# Designing a minibinder for a Dyadobacter FMN reductase-like protein

How can a helical binder hold a surface where greasy side chains lie among hydroxyls and charges of both signs? It must cover the nonpolar parts without leaving polar groups stranded from water. That is the problem posed by this site on an NADPH-dependent FMN reductase-like domain-containing protein from Dyadobacter.

Target sequence, possibly one domain of the protein: MEQIKILGISGSLRTDSTNTIILNTCKTLLPANATLTVFQGLDLIPHFSPGLEDNEAVARFKSAVAQADAVIFSTPEYAFGLPGTLKNALDWTVGTGEFNAKPVAAISASPLNTGGDKALASLLLTLAALGTLRNDHSSAAIPNIKGKIEQGYVTDIQTLDMLRALINNLTSLLNLRGVN

Starting binder, 94 residues: RRRRRLFDDDEEDLERDVEELHKQYRRVKDIIEGDDPDDEAVERAVQRFKKDLRKFLKKYASNPENEPYIEEILRAFVSLLDARDRRRRRRRRQ

Here is the predicted structure of the unmutated complex.
Amino acid sequence: MEQIKILGISGSLRTDSTNTIILNTCKTLLPANATLTVFQGLDLIPHFSPGLEDNEAVARFKSAVAQADAVIFSTPEYAFGLPGTLKNALDWTVGTGEFNAKPVAAISASPLNTGGDKALASLLLTLAALGTLRNDHSSAAIPNIKGKIEQGYVTDIQTLDMLRALINNLTSLLNLRGVN
Amino acid sequence: RRRRRLFDDDEEDLERDVEELHKQYRRVKDIIEGDDPDDEAVERAVQRFKKDLRKFLKKYASNPENEPYIEEILRAFVSLLDARDRRRRRRRRQ
């Protein structure tokens, strides 16, 4: 069975963020023929403007997305929105299409009861504009995240069930593309 | 690693605790996959494994060398959740 390559993208730049913990949890939930690598260096991507040429950081990001069979996003909510660094990286791919028909899963997480649902909604609009492959089961907001993590690992059963459902749905989307 | 055996009381504790969690994993998996009509007993068994997992994490997670063992036990826990989901589907059809 061929190896499935999944790219994890955290909207937070902090290495100790809950979003990194969530992506690392997803690593343990993947089927045996899948791997997940978390992208590093969103902070190195220059500000997008139409007509700018790729630098090395942009080229590396585009290559990581292009080589991935699927992408899992995990984002915090900053001022009810998607983090500017994440949105900036995504803007670079609009014209070149690395996300076209790309299976995605999108997660928001917050210590609040809403789980970052406004940031998630904003991310989903951008993912729609990018032409990603997704459905109503491709996203989830995780409320009250601090109480769901033990020593850097997600142990809350309902949260694990939610993440497993996202990954099962992502696998189904991969099968629709014929990646397997 | 052999050089540390004389001072490896923590490593012996880790190996014993990992083995104990694997025994608990097998016991809980047998409960889930069995024909016992008591769904609450199944849920209690899963919650007990979660409790033991949390104790294990509190004891061992601060040492990054333990990460492979922690990931192994987390995968075992996830496999119990998968088994519980299969049981739930089976029981809804009865």

The target's helices contribute Thr25, Thr28, Leu29, Gly147, Ile157, Leu160, Asp161 and Arg164 to the site, and its loops contribute Glu150, Gln151, Tyr153 and Thr155. The binder faces them with helices 2 and 3.

All structures here are computer models, and all binding effects are predicted from them rather than measured. Every substitution is in the binder. Each variant is compared with the template, the best design so far, and replaces it only by coming out ahead.

## The contact faces of helices 2 and 3

What happens with K58T in helix 2, plus I70Y and R84H in helix 3?

Result: The variant is far less likely to bind, by the model, and has no reliable placement. In the template, Lys58 lies against target Glu150, Ile70 meets target Tyr153, and Arg84 forms a salt bridge with target Asp161. A mostly neutral histidine would replace that bridge poorly, although any of the substitutions could be responsible.

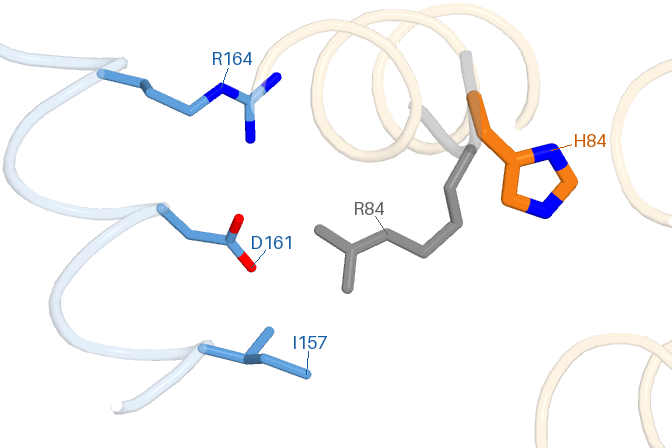
R84H, laid onto the template's pose near target Ile157, Asp161 and Arg164, with the old side chain gray, the new one orange and target residues blue. Dashes in these pictures mark polar contacts in a single prediction; the text follows the consensus of the predictions, so the two can differ.

How do A61I, in a loop, and L74F, in helix 3, fare?

Result: This pair is predicted to bind more weakly. Ile61 rests on target Gln151, which alanine only grazed. Phe74 keeps leucine's contact with target Tyr153 and adds Thr25, Thr28 and Leu160. However, binder Leu57 and Lys58 lose target Glu150, suggesting that the added bulk disturbs the neighboring fit.

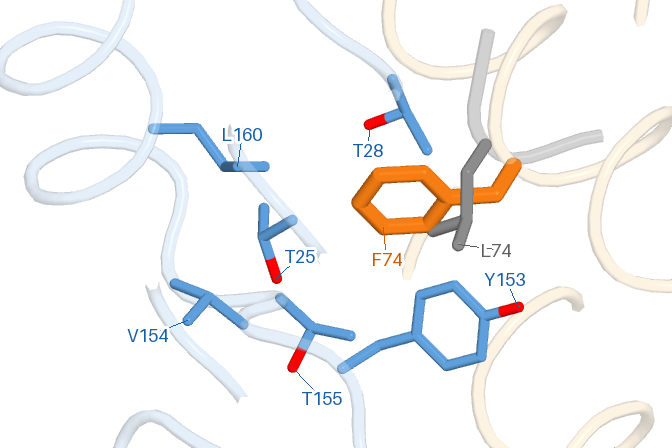
L74F near target Thr25, Thr28, Tyr153 and Leu160.

What about R54K in helix 2 with F77L in helix 3?

Result: The variant comes out ahead in the prediction and becomes the template. Lys54 gives up arginine's salt bridge to target Glu150, but still lies against it and also reaches Thr155. Leu77 touches target Leu160, where phenylalanine touched Ile157 too. Slimmer side chains may settle more easily, but the contacts do not clearly explain the gain.

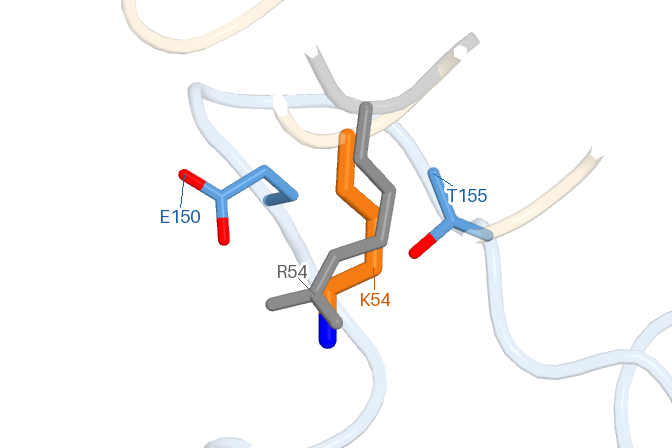
R54K beside target Glu150 and Thr155.

## Around the target's Glu150–Thr155 loop

What follows from L53F and L57V in helix 2, together with L74Q?

Result: This is a poorer predicted binder. Phe53 rests on target Thr155, which leucine hardly reached, while the shorter Val57 keeps target Glu150 and Tyr153 but loses Gln151. Gln74 trades contact with target Tyr153 for a hydrogen bond to the Val154 backbone, and binder Lys58 gains a backbone hydrogen bond with target Gln151. The new bonds may not repay the lost nonpolar contact.

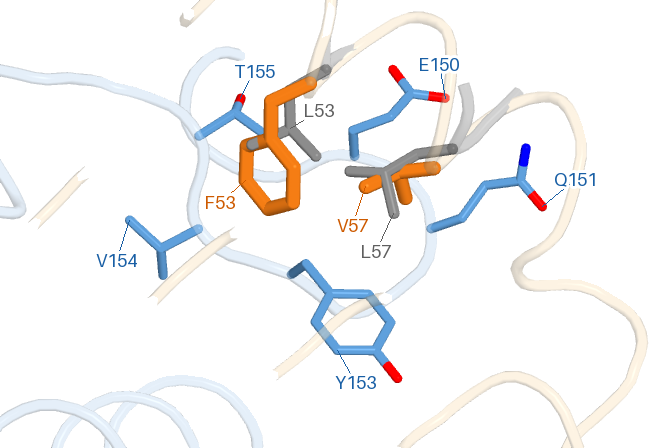
L57V and L53F near target Glu150, Gln151, Tyr153 and Thr155.

And if L57V is paired with D82E in helix 3?

Result: The variant falls far behind in the prediction, with no dependable bound structure. The template's Leu57 spans target Glu150, Gln151 and Tyr153, and Asp82 pairs with target Arg164. Both substitutions preserve chemical character while changing reach, but why the loss is so large is unclear.

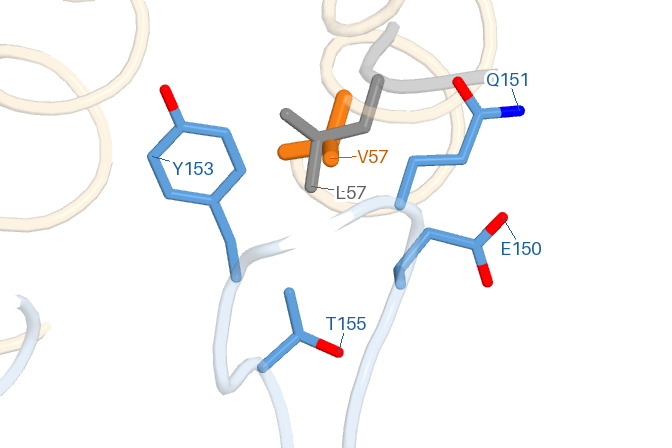
L57V near target Glu150, Gln151 and Tyr153.

## Helix 3 and its neighbors on helix 2

How does helix 3 take E67M and L81K?

Result: Binding is predicted to be much weaker, and the model cannot place the variant with confidence. The template's Glu67 only brushes target Tyr153, whereas Leu81 sits against target Leu160 and Arg164. Lysine would bring a positive charge beside a greasy residue and another positive charge, a plausible but unisolated cause.

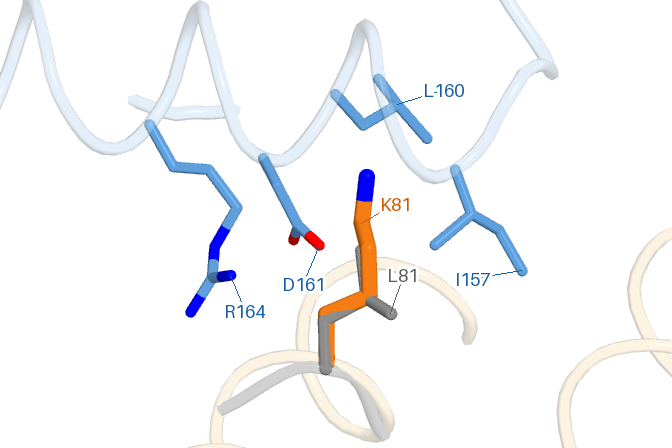
L81K, laid onto the template's pose near target Leu160, Asp161 and Arg164.

What do L53F and K54Y do alongside D85P in helix 3?

Result: They give a far poorer predicted binder, whose placement is uncertain. Phenylalanine enlarges a side chain at the edge of target Thr155, and tyrosine replaces the flexible lysine lying against target Glu150 and Thr155. Proline removes Asp85's salt bridge to target Arg164 and, lacking a backbone NH, may also distort the helix.

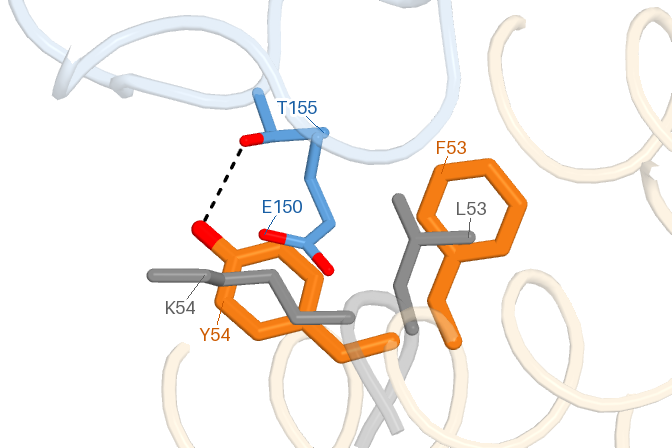
K54Y and L53F beside target Glu150 and Thr155.

How does L53F fare with A41E in helix 2 and I70M?

Result: This variant is predicted to bind more tightly and is the new template. Position 41 has no lasting target contact before or after. Phe53 settles on target Thr155, and flexible Met70 keeps isoleucine's contact with target Tyr153. Binder Leu74 moves from Tyr153 to target Thr28 and Leu160, and binder Arg75 also meets Thr28. Improved packing is a reasonable inference, though no single substitution can take the credit.

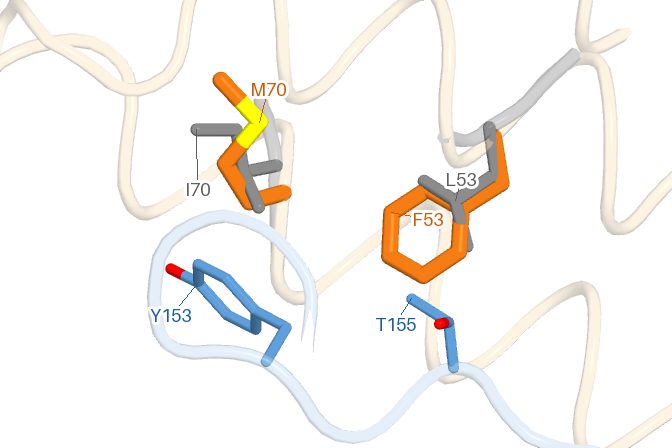
I70M and L53F near target Tyr153 and Thr155.

What is the effect of L74Y with D85E?

Result: The variant is much less likely to bind, by the model, and its pose shifts. Tyr74 keeps target Thr28, exchanges Leu160 for Tyr153 and Val154, and hydrogen-bonds to the Val154 backbone. Glu85 lies against target Ile157, losing aspartate's bridge to Arg164. Binder Lys50 leaves target Thr155 and Ile157 to pair with Glu150, and Phe53 swaps Thr155 for Tyr153. The larger side chains may force a less favorable fit.

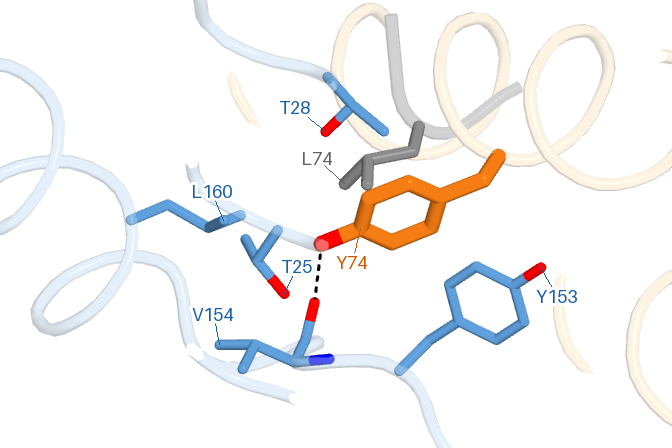
L74Y near target Thr28, Tyr153, Val154 and Leu160.

What if L74Q accompanies D82E?

Result: Predicted binding is essentially unchanged, so the template stays. Gln74 exchanges contacts with target Thr28 and Leu160 for a hydrogen bond to the Val154 backbone. Glu82 only grazes target Arg164, so aspartate's salt bridge appears dispensable in this setting.

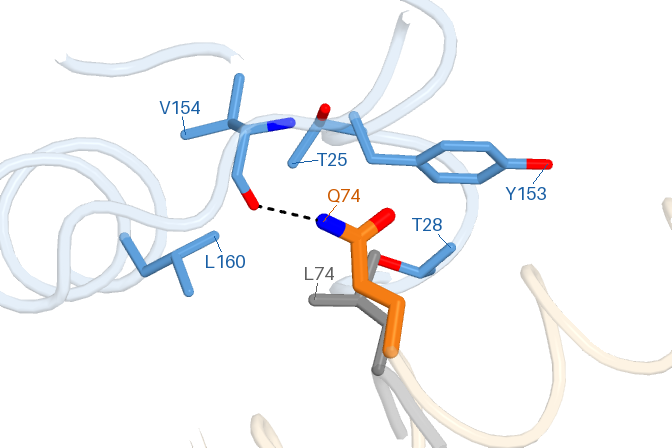
L74Q near target Thr28, Val154 and Leu160.

And L74Q with E71I and D85S, all in helix 3?

Result: This combination comes out behind in the prediction. Gln74 makes the same exchange, and Ile71, like glutamate, scarcely reaches target Thr28 and Tyr153. Ser85 relieves aspartate's like-charge approach to target Asp161, but offers Arg164 a hydrogen bond in place of a salt bridge. Losing that charge pair may be the cost.

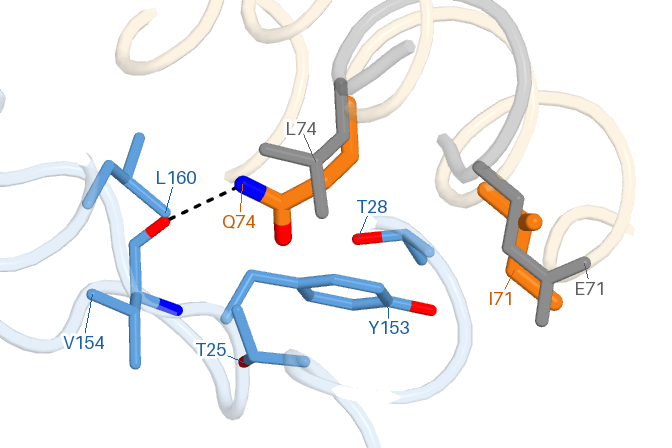
L74Q and E71I near target Thr28, Tyr153 and Val154.

What comes of R75K and R84E in helix 3?

Result: Much weaker binding is predicted, and no trustworthy pose emerges. Lysine keeps the charge of Arg75, which lies against target Thr28. Glutamate reverses the charge of Arg84. That could ease repulsion from target Arg164, but would turn the attraction to target Asp161 into repulsion, probably the larger effect.

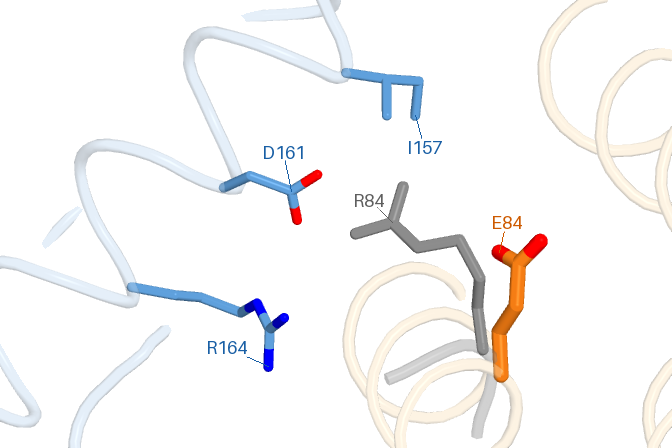
R84E near target Asp161 and Arg164.

## The surface from Tyr153 to Asp161

What happens when F53A and M70F are combined?

Result: The variant is a much poorer predicted binder. Ala53 loses phenylalanine's contact with target Thr155, and Phe70 barely reaches target Tyr153, which methionine lay against. Binder Lys54 and Leu57 also lose Thr155 and Tyr153, respectively. Binder Glu67 gains a hydrogen bond to Tyr153 and Leu74 returns to that ring, but these seem insufficient to offset the looser fit.

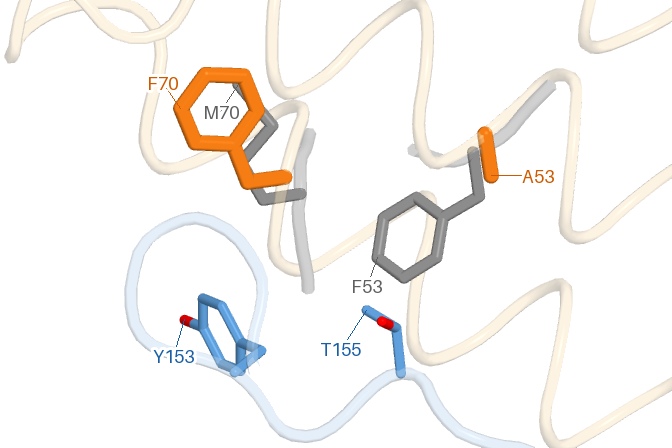
M70F and F53A near target Tyr153 and Thr155.

How does L74Q fare with P37V, in a loop, and K50A, in helix 2?

Result: The variant is more likely to bind, by the model, and takes over as the template. Position 37 makes no consistent target contact either way. Ala50 keeps target Ile157 but loses Thr155, and Gln74 now lies against target Tyr153 instead of Thr28 and Leu160. Binder Gln47 gains Ile157, Phe53 gains Tyr153, and Leu81 adds a backbone hydrogen bond with target Arg164. Binder Arg75 leaves Thr28, while Asp85 no longer crowds target Asp161. Trimming lysine may let helix 2 sit closer, although the effects cannot be separated.

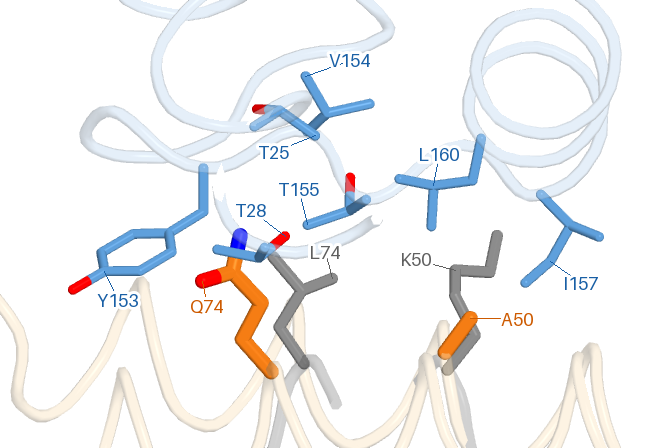
L74Q and K50A near target Thr28, Tyr153, Thr155 and Ile157.

What about K23R in helix 1, with L57V and M70I?

Result: The prediction is about level, and the template is kept. Position 23 stays off the interface, and Ile70 touches target Tyr153 as methionine did. Val57 again loses target Gln151, while binder Lys58 gains a backbone hydrogen bond with it. Binder Gln74 loses Tyr153 and Leu77 loses target Ile157, so gains and losses may roughly cancel.

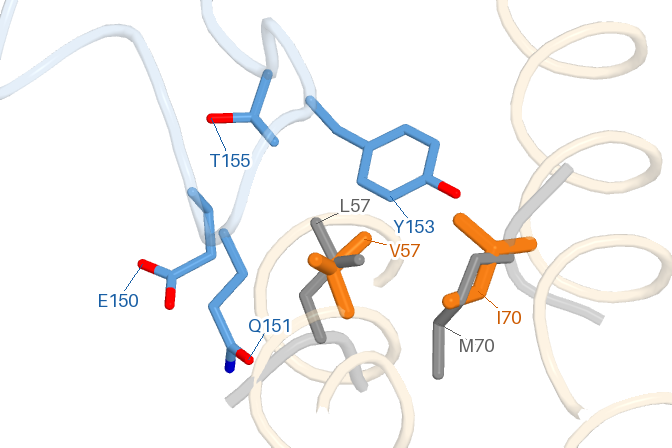
L57V and M70I near target Glu150, Gln151 and Tyr153.

What do V46I in helix 2, M70I and R84L do together?

Result: They are predicted to weaken binding. Ile46 and Ile70 preserve their predecessors' contacts with target Ile157 and Tyr153, respectively. Leu84 loses touch with the target, and binder Arg88 takes up the salt bridge to Asp161. Binder Phe53 loses Tyr153, and Leu81 loses its backbone hydrogen bond with target Arg164. The replacement bridge apparently does not make up for these losses.

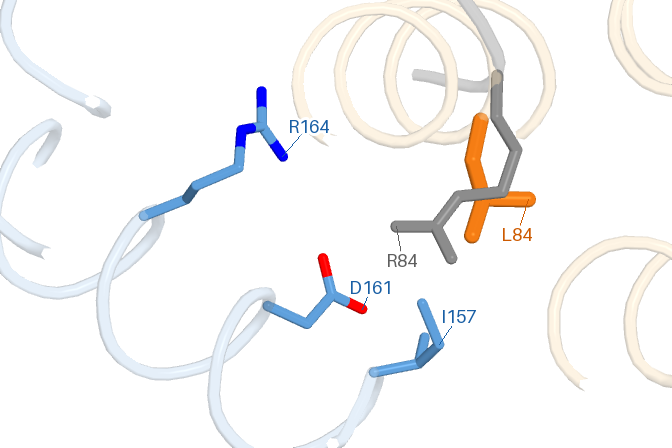
R84L near target Ile157, Asp161 and Arg164.

## The whole interface

The best design carries P37V, A41E, K50A, L53F, R54K, I70M, L74Q and F77L. It is predicted to bind far more tightly than the start, with a confidently modelled interface.

Final binder: RRRRRLFDDDEEDLERDVEELHKQYRRVKDIIEGDDVDDEEVERAVQRFAKDFKKFLKKYASNPENEPYMEEIQRALVSLLDARDRRRRRRRRQ

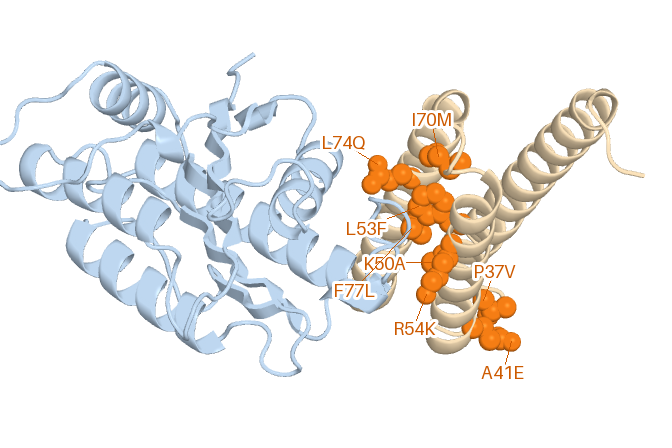
The final complex, with the target pale blue, the binder pale orange and side chains that differ from the start shown as orange spheres.

## What the predictions favor

Because substitutions came in groups, each preference is an inference. Along the target's loop, the predictions favor binder Phe53 over Tyr153 and Thr155, leucine at 57 across Glu150, Gln151 and Tyr153, and lysines at 54 and 58 against Glu150. Methionine or isoleucine suits position 70, and glutamine or leucine suits 74. Valine at 57 is tolerated only in some company.

On the target's helices, they favor mostly aliphatic cover: binder Val46, Gln47 and a small Ala50 at Ile157, Leu77 and Leu81 at Ile157 and Leu160, and Val78 at Leu29. The neighboring charges are best met by binder Arg84 at Asp161 and Asp85 at Arg164, with Asp82 apparently less essential.

The changes to avoid are aromatic rings at 70 or 74, alanine at 53, lysine at 81, tyrosine at 54, and replacement of Arg84 or Asp85. Every variant carrying one of these comes out behind in the prediction, even when it makes new contacts.